Q: The target is an mRNA interferase from the Patescibacteria group, possibly just one domain of it: MKQGEIWLVDFPEGEGHEFYKERPALIIESDKQIVKSSIVTIMPITSNINNQVEYDLFLIRNNYNNLNRDSVLKCYDITGFDKTRFLKKIGKVKVDILEEVKDYLRLHFDL

The starting binder is a nanobody, numbered sequentially along its chain: QVQLVETGGGLVQAGGSLRLSCAASGSISSIYLMGWFRQAPGKEREFVATIFTSSPITYYADSVKGRFTISRDNGKNMVYLQMHSLKPEDTAIYYCAASELEAPRRVRLYKYWGQGTQVTVSS

A model of the two together, with the target as the first chain:
Amino acid sequence: MKQGEIWLVDFPEGEGHEFYKERPALIIESDKQIVKSSIVTIMPITSNINNQVEYDLFLIRNNYNNLNRDSVLKCYDITGFDKTRFLKKIGKVKVDILEEVKDYLRLHFDL
Amino acid sequence: QVQLVETGGGLVQAGGSLRLSCAASGSISSIYLMGWFRQAPGKEREFVATIFTSSPITYYADSVKGRFTISRDNGKNMVYLQMHSLKPEDTAIYYCAASELEAPRRVRLYKYWGQGTQVTVSS
């Protein structure tokens, strides 16, 4: 597990849309913290592009991310899950996307 | 190689509207993003708005949200910036830009640039 990787993650059952418990997510946790912790911080990825809001990042499917379709990275939905919920590595984002995510985090947390 | 040509700039009173157009030509199949940046006198070039060539997904700077709308003409290689409720602080040279990368807001990642069109908003 490394920062910038996309994993299939077993999300807890939520209200509303129940037919996707397993969803892609971007690992935003630092590599240093990943090795030290049982919890890994992520941003969810959804193919529902009609729900894109400001700062969500559009992801065009490609050979790096291996997404099944064009998707949206939900940058506001920052969440931590136990490593046992991480099912398999799907792919990774390119450095330009990861840098954009980091710029958003700096802005969002006033860093 | 991509060429970008802006049109539609001009002088307008505060509260007024303008529509900027950008025509793209050349090797445009590799372009993921087309958008607008602006540069006021003595300031750095800043992000305004951008749109993906493959979807209707758009991004806006906070300072223009709700006032500016970016759009594109299907199959015409045209991108538009509709500006409403213009303020004197919107006065700048507006540049059309295009990127072969997917990160929408970073000036440095836009490889292709037009020559710019002046927008002047008087009080």
């Amino acid at each position: 597990m490394k920062q910038g990787e996309i994993w299939l993650v077993d999300f807890p059952e939520g209200e509303g849309h129940e037919f996707y418990k397993e969803r892609p997510a971007l690992i935003i946790e630092s590599d240093k913290q990943i090795v030290k912790s049982s919890i890994v911080t992520i941003m969810p990825i959804t193919s529902n592009i009609n729900n894109q809001v400001e700062y969500d990042l559009f992801l065009i499917r490609n050979n790096y991310n291996n997404l099944n379709r064009d998707s949206v990275l939900k940058c506001y939905d920052i969440t931590g899950f136990d490593k046992t919920r991480f099912l398999k590595k799907i792919g990774k984002v390119k450095v330009d996307i990861l840098e954009e995510v980091k710029d958003y985090l700096r802005l969002h947390f006033d860093l | 190689q991509v060429q970008l040509v802006e049109t539609g700039g001009g002088l307008v009173q505060a509260g007024g509207s303008l529509r900027l157009s950008c025509a793209a030509s050349g090797s445009i199949s590799s372009i993921y993003l087309m958008g607008w940046f602006r540069q006021a006198p003595g300031k750095e070039r800043e992000f305004v708005a951008t749109i993906f060539t493959s979807s209707p997904i758009t991004y806006y700077a906070d300072s223009v949200k709700g006032r500016f709308t970016i759009s594109r003409d299907n199959g015409k290689n045209m991108v538009y910036l509709q500006m409403h409720s213009l303020k004197p602080e919107d006065t700048a040279i507006y540049y059309c830009a295009a990127s072969e990368l997917e990160a929408p807001r970073r000036v440095r990642l836009y490889k292709y640039w037009g020559q710019g069109t002046q927008v002047t908003v008087s009080s």

A: Every structure and every change in binding described here is a computed prediction rather than a measurement.

Q: In the binder's CDR2, Phe52 rests against the target's Phe58 and Ile60. What does Phe52Ile do?

A: It scores below the starting design, which remains the parent, the best design so far. No reliable binding pose emerges. Isoleucine is still hydrophobic, but it probably cannot cover those two residues as a broad ring does.

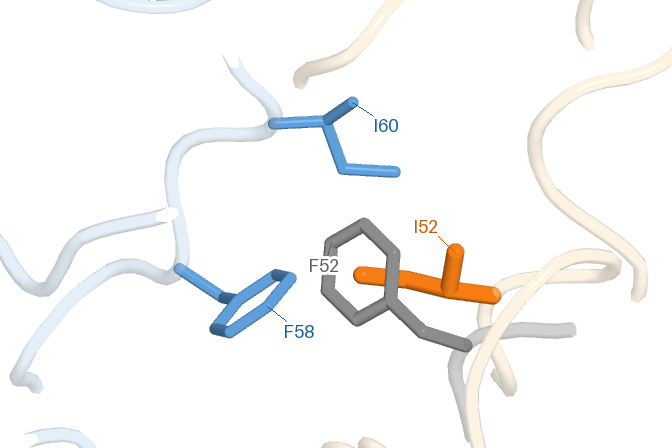
Phe52Ile beside the target's Phe58 and Ile60, with the old side chain in gray, the new one in orange and target residues in blue. Here and below, any dashes link polar atoms that lie close in one sampled model; the text counts only contacts that most of the models share.

Q: Arg105, in CDR3, lies against the target's Tyr55. How does Arg105Phe fare?

A: The swap is predicted to destabilize the complex, and the binder's placement becomes uncertain. A ring could in principle stack on tyrosine, but this part of the target is acidic, so losing a positive charge may cost more.

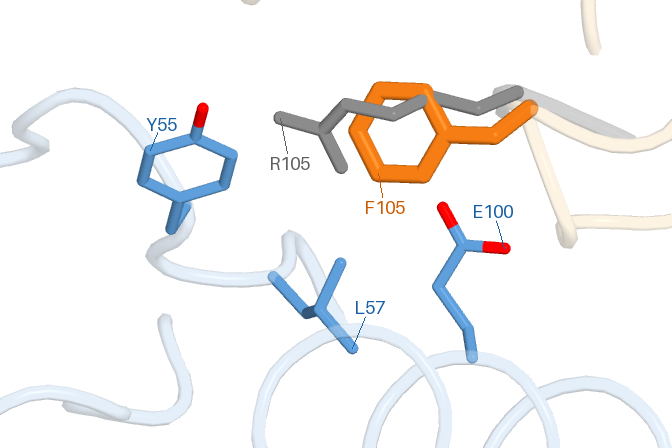
Arg105Phe, laid onto the parent's pose, with the target's Tyr55, Leu57 and Glu100.

Q: Glu102 of CDR3 touches the target's Ile60, and its backbone hydrogen-bonds to the target's Asp96. What about Glu102Leu?

A: This variant scores below the parent and has no dependable pose. Although Ile60 is a hydrophobic neighbor, the site may need a side chain with a polar tip.

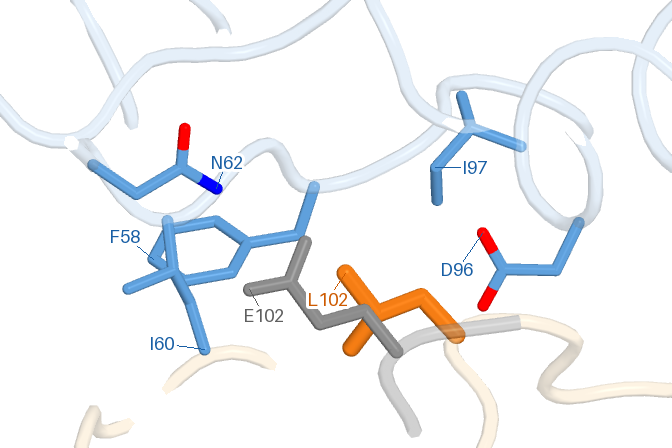
Glu102Leu among the target's Phe58, Ile60, Asn62, Asp96 and Ile97.

Q: Arg105Tyr puts a ring with a hydroxyl where the binder's arginine meets the target's Tyr55. What happens?

A: It too scores below the parent, with no clear docking arrangement. The hydroxyl does not rescue the ring, which suggests that arginine's charge or flexible reach is what counts.

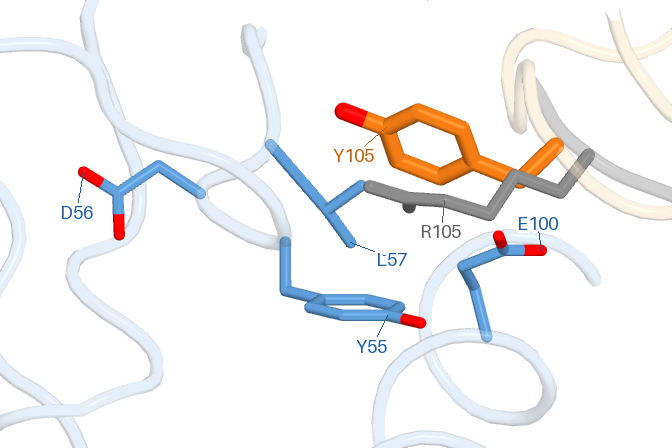
Arg105Tyr near the target's Tyr55, Asp56, Leu57 and Glu100.

Q: And Glu102Gln, at the binder position that contacts the target's Ile60 and Asp96?

A: That is predicted to stabilize the complex, and it becomes the parent. Gln102 keeps the old contacts and adds a hydrogen bond to the backbone of Ile60, while the binder's Tyr32 gains one to the target's Asn62. The amide can donate a hydrogen bond, as a carboxylate cannot, and it likely also relieves repulsion from Asp96.

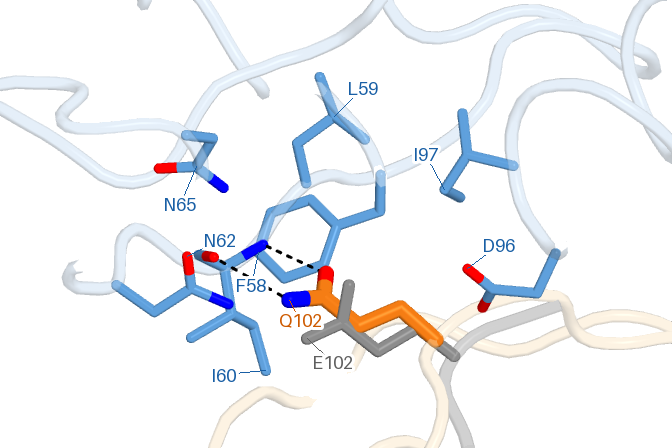
Glu102Gln with the target's Phe58, Leu59, Ile60, Asn62, Asn65, Asp96 and Ile97.

Q: Next door in CDR3, Leu101 leans on the target's Asp96. What comes of Leu101Tyr?

A: The variant scores far below the Gln102 parent, and the prediction does not settle on a pose. The longer, stiffer side chain may crowd the loop where it meets Asp96, though the contacts do not establish that.

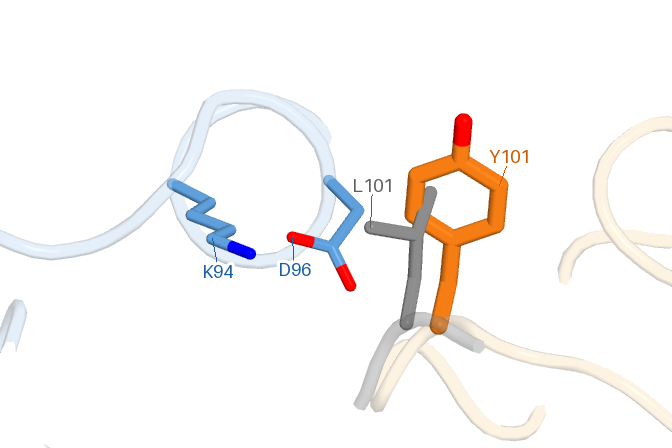
Leu101Tyr next to the target's Lys94 and Asp96.

Q: How about Phe52Leu, where the binder's ring covers the target's Phe58 and Ile60?

A: A large destabilization is predicted, with no trustworthy pose. Leucine and isoleucine both fall short here, so the patch seems to call for a flat aromatic surface beyond simple hydrophobicity.

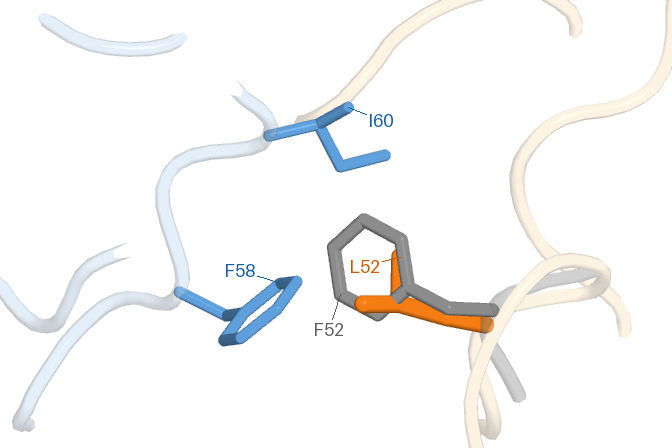
Phe52Leu facing the target's Phe58 and Ile60.

Q: In CDR1, Tyr32 packs against the target's Ile60 and hydrogen-bonds to its Asn62. What is the effect of Tyr32Arg?

A: It scores far below the parent, and the binder has no well-defined position. Arginine can form hydrogen bonds, but it probably replaces the ring poorly and brings a charge up against hydrophobic Ile60.

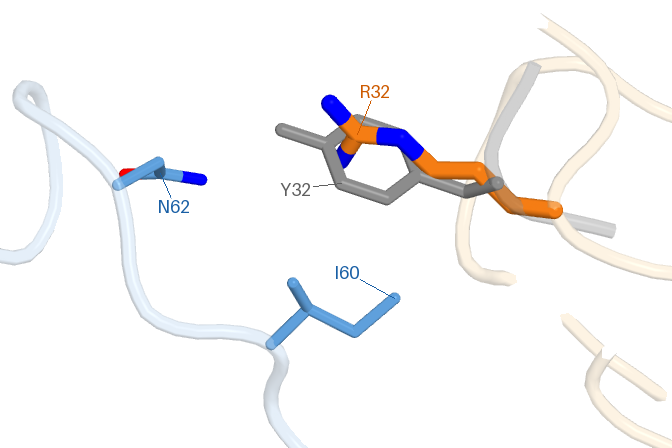
Tyr32Arg by the target's Ile60 and Asn62.

Q: The binder's Arg106, in CDR3, now lies along the target's Glu99 and forms salt bridges with Glu99 and Asp103 on the same helix. What does Arg106Val do?

A: The complex is predicted to be destabilized. Val106 contacts the target's Glu99 and Glu100 but does not reach Asp103, which may account for part of the drop. Elsewhere, the binder's Arg108 pairs with Glu99 and its Tyr59 touches the target's Leu57. However, the binder loses the hydrogen bonds from Tyr32 to Asn62 and from its Ala103 backbone to Asp96.

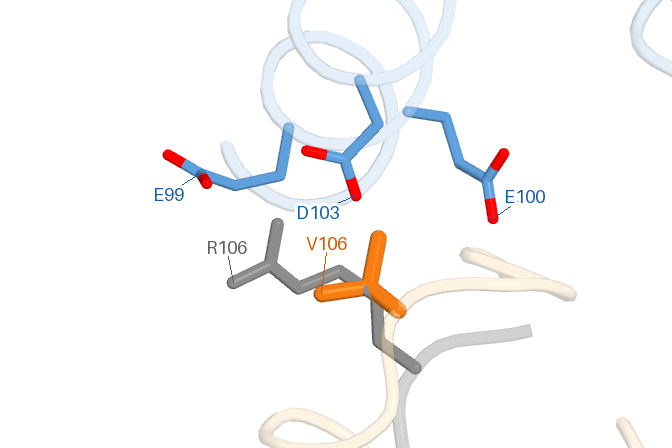
Arg106Val against the target's Glu99, Glu100 and Asp103.

Q: Tyr59 of CDR2 hydrogen-bonds to the target's backbone at Asp56 and Phe58. How does Tyr59Leu compare?

A: It scores far below the parent and yields no convincing pose. A leucine side chain cannot make hydrogen bonds, so the swap likely removes an anchor to the edge of the target's strand.

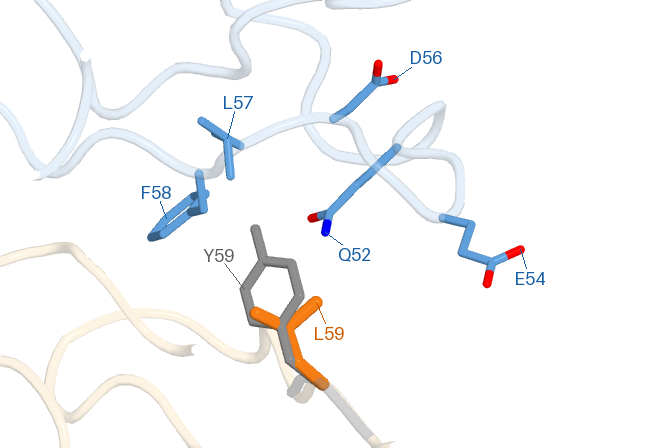
Tyr59Leu, laid onto the parent's pose, with the target's Gln52, Glu54, Asp56, Leu57 and Phe58.

Q: Ile57, also in CDR2, sits against the target's Phe58. What is predicted for Ile57Glu?

A: It is predicted to destabilize the complex greatly, leaving the pose unresolved. Pressing a carboxylate onto a phenyl ring would strip away its water with no charge partner in return, a plausible reason for the loss.

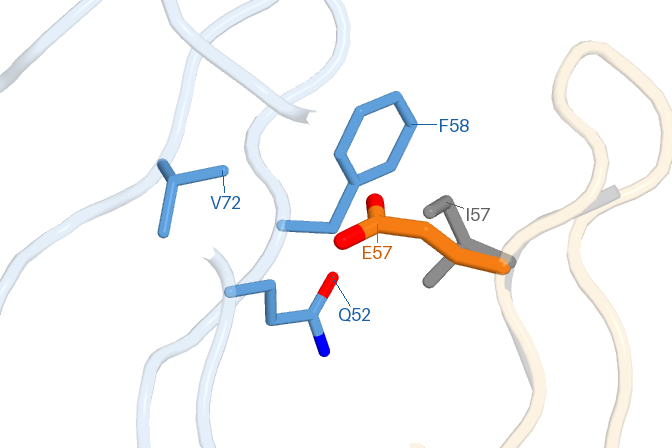
Ile57Glu, laid onto the parent's pose, with the target's Gln52, Phe58 and Val72.

Q: What if Arg106Leu replaces the binder's arginine that pairs with the target's Glu99 and Asp103?

A: It scores about level with the parent, which is kept. Leu106 packs along the target's Glu99, Glu100 and Asp103. The binder's Arg108 again pairs with Glu99, and Tyr32 loses its hydrogen bond to Asn62. Leucine reaches farther than valine, and that wider packing seems to make up for the missing charge.

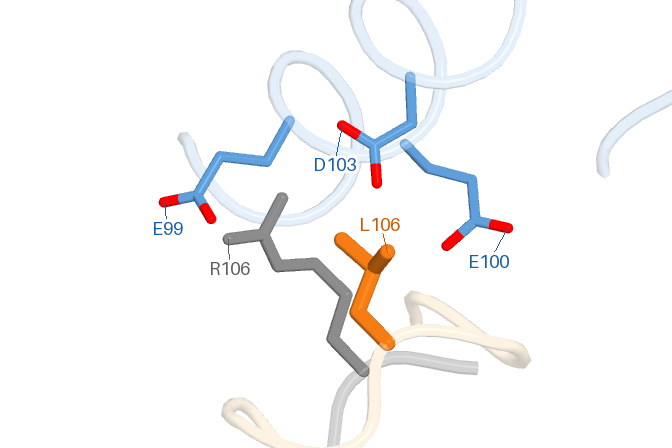
Arg106Leu along the target's Glu99, Glu100 and Asp103.

Q: And Tyr59Ile, at the binder residue that hydrogen-bonds to the backbone of the target's Asp56 and Phe58?

A: This one scores far below the parent, without a reliable pose. As with leucine, hydrophobic bulk appears to be no substitute for tyrosine's reach and hydroxyl.

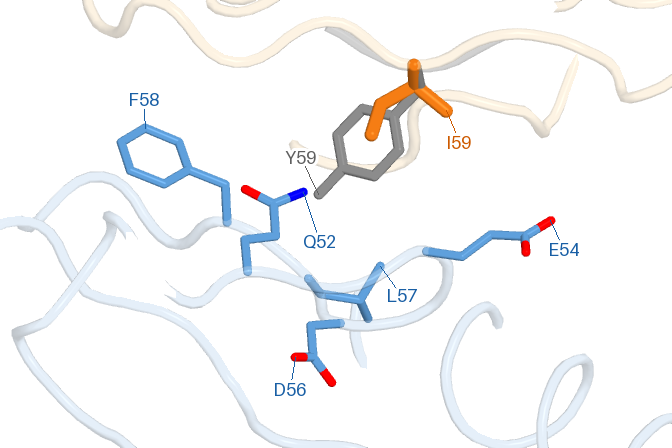
Tyr59Ile, laid onto the parent's pose, with the target's Gln52, Glu54, Asp56, Leu57 and Phe58.

Q: The binder's Gln102 packs on the target's Ile60, hydrogen-bonds to its backbone, and bonds to Asp96 through its own backbone. What does Gln102Asp give?

A: Strong destabilization is predicted, and the docking becomes uncertain. Aspartate is shorter, cannot donate a side-chain hydrogen bond, and restores negative charge near Asp96. Together with glutamate and leucine, it suggests that this site prefers a long, neutral hydrogen-bond donor.

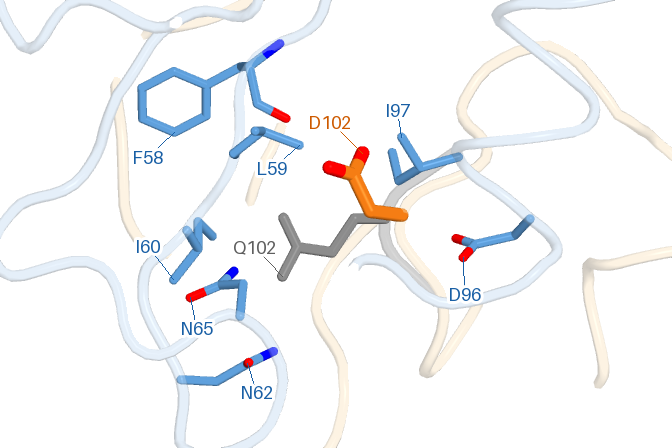
Gln102Asp with the target's Phe58, Leu59, Ile60, Asn62, Asn65, Asp96 and Ile97.

Q: How does Arg106Asn fare, in place of the binder's salt bridges to the target's Glu99 and Asp103?

A: It scores below the parent. Asn106 only grazes the target's Glu100 and Asp103. The binder's Lys65 gains packing against the target's Glu54, while the Tyr32 hydrogen bond to Asn62 disappears. Asparagine seems to offer neither arginine's charge nor leucine's packing.

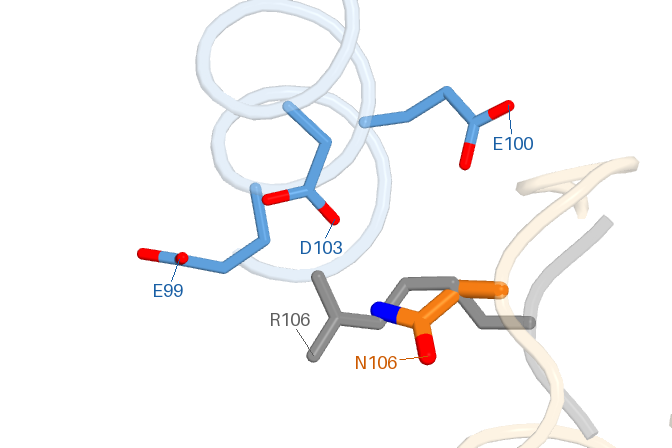
Arg106Asn near the target's Glu99, Glu100 and Asp103.

Q: Tyr32Ala trims away the binder's ring that contacts the target's Ile60 and Asn62. What follows?

A: The swap is predicted to destabilize the complex. Ala32 makes no lasting contact with the target, and new packing by the binder's Tyr59 on Leu57 and Lys65 on Glu54 does not compensate. The drop is smaller than with arginine, so an empty space may be easier to tolerate here than a bulky charge.

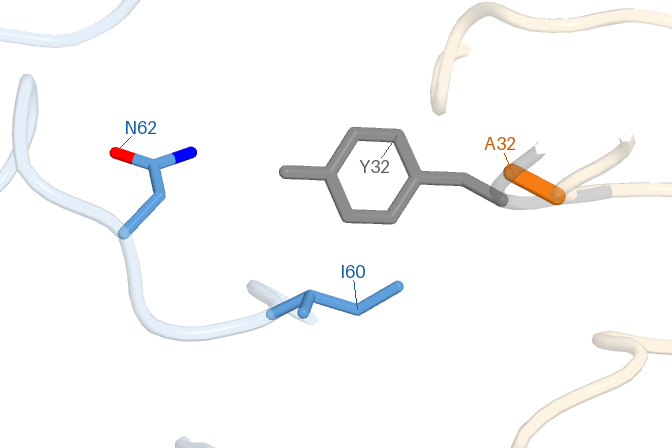
Tyr32Ala by the target's Ile60 and Asn62.

Q: What about Arg106Lys, at the binder position that bridges the target's Glu99 and Asp103?

A: It scores above the parent and is carried forward along with Gln102. Lys106 still packs on Glu99 and keeps the salt bridge to Asp103, while the binder's Arg108 takes over the pairing with Glu99. That pairing also appears with valine and leucine, so it is not enough alone. The gain may come from giving each acid its own positive partner while preserving Tyr32's hydrogen bond to Asn62.

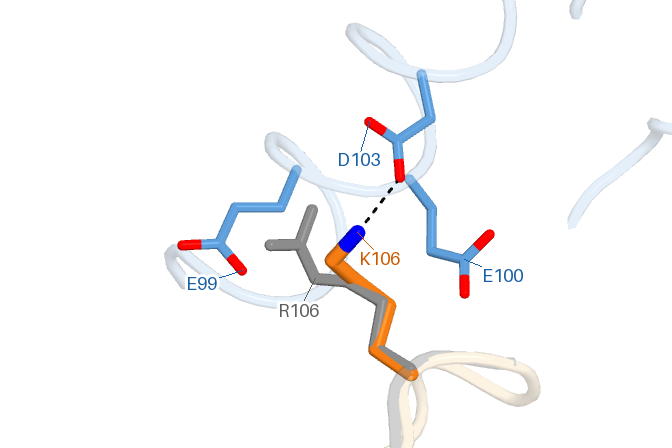
Arg106Lys with the target's Glu99, Glu100 and Asp103.

Q: Farther along CDR3, Leu109 touches the target's Asp96. What does Leu109Phe do?

A: This swap is predicted to stabilize the complex greatly, and it joins Gln102 and Lys106 in the new parent. Phe109 spreads across the target's Val95, Asp96 and Glu99. The larger ring probably covers helix surface that leucine leaves exposed, including hydrophobic Val95.

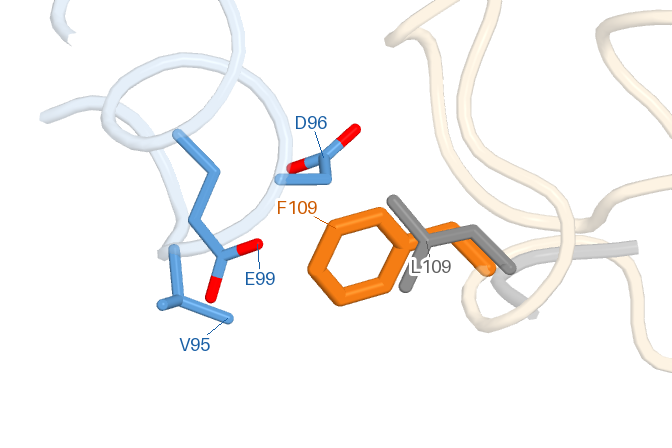
Leu109Phe against the target's Val95, Asp96 and Glu99.

Q: The binder's Ala103, in CDR3, nestles against the target's Asp96 and Glu100, with a backbone hydrogen bond to Asp96. How does Ala103Trp turn out?

A: It scores far below the parent, and no credible pose is found. Alanine sits close against the helix, so an indole would likely push the loop away and break that backbone bond.

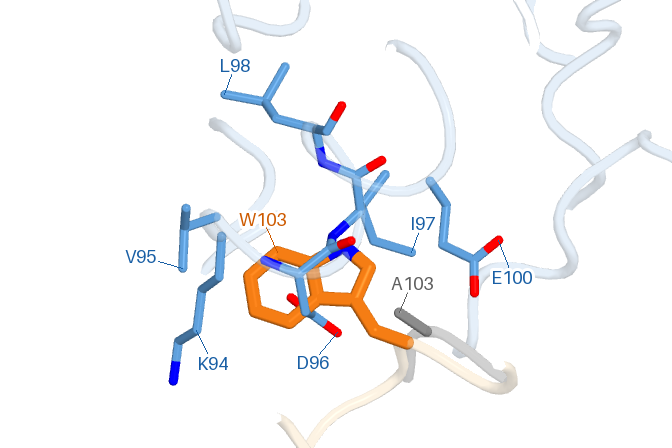
Ala103Trp, laid onto the parent's pose, with the target's Lys94, Val95, Asp96, Ile97, Leu98 and Glu100.

Q: Which design comes out best overall?

A: The one carrying Glu102Gln, Arg106Lys and Leu109Phe, all in CDR3. It scores far above the starting design, and its interface is predicted with confidence. Its sequence is: QVQLVETGGGLVQAGGSLRLSCAASGSISSIYLMGWFRQAPGKEREFVATIFTSSPITYYADSVKGRFTISRDNGKNMVYLQMHSLKPEDTAIYYCAASELQAPRKVRFYKYWGQGTQVTVSS

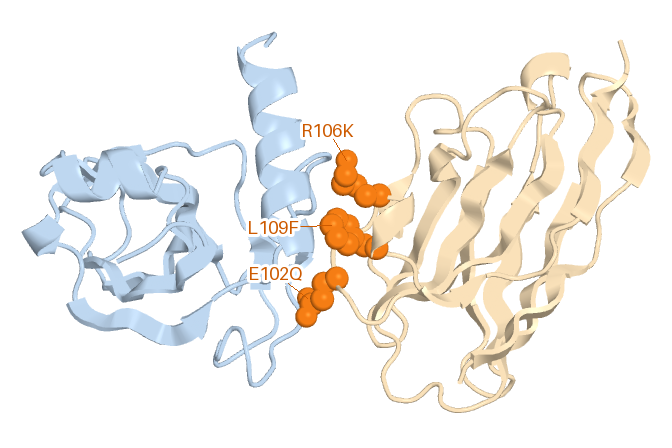
The whole final complex, with the target in pale blue, the binder in pale orange and the side chains that differ from the start as orange spheres.

Q: What does this target want from a binder?

A: The predictions favor a binder that holds two neighboring surfaces. One runs from the target's Asp56 to Asn62 and centers on hydrophobic Phe58 and Ile60. Here they favor aromatic rings at binder positions 32 and 52, a hydrophobic residue at 57, and tyrosine at 59 to hydrogen-bond to the target's backbone. Glutamine at 102 links the two surfaces, bonding to Ile60 and, through its backbone, to Asp96.

The other surface is the acidic helix bearing the target's Asp96, Glu99, Glu100 and Asp103. In the final model, the binder's Arg105 pairs with Glu100, Lys106 with the target's Asp103, and Arg108 with Glu99. Position 106 does best with lysine, though it tolerates leucine. A small residue at binder position 103 lets the loop lie close, and phenylalanine at 109 extends the packing to Val95.

The predictions argue against swapping the binder's rings at 32, 52 and 59 for smaller nonaromatic side chains, and against arginine at 32, an acid at 57 or 102, or leucine at 102. They also disfavor short side chains at 106 and the rings tried at 101, 103 and 105. Added bulk appears to pay off only where there is uncovered target surface to receive it.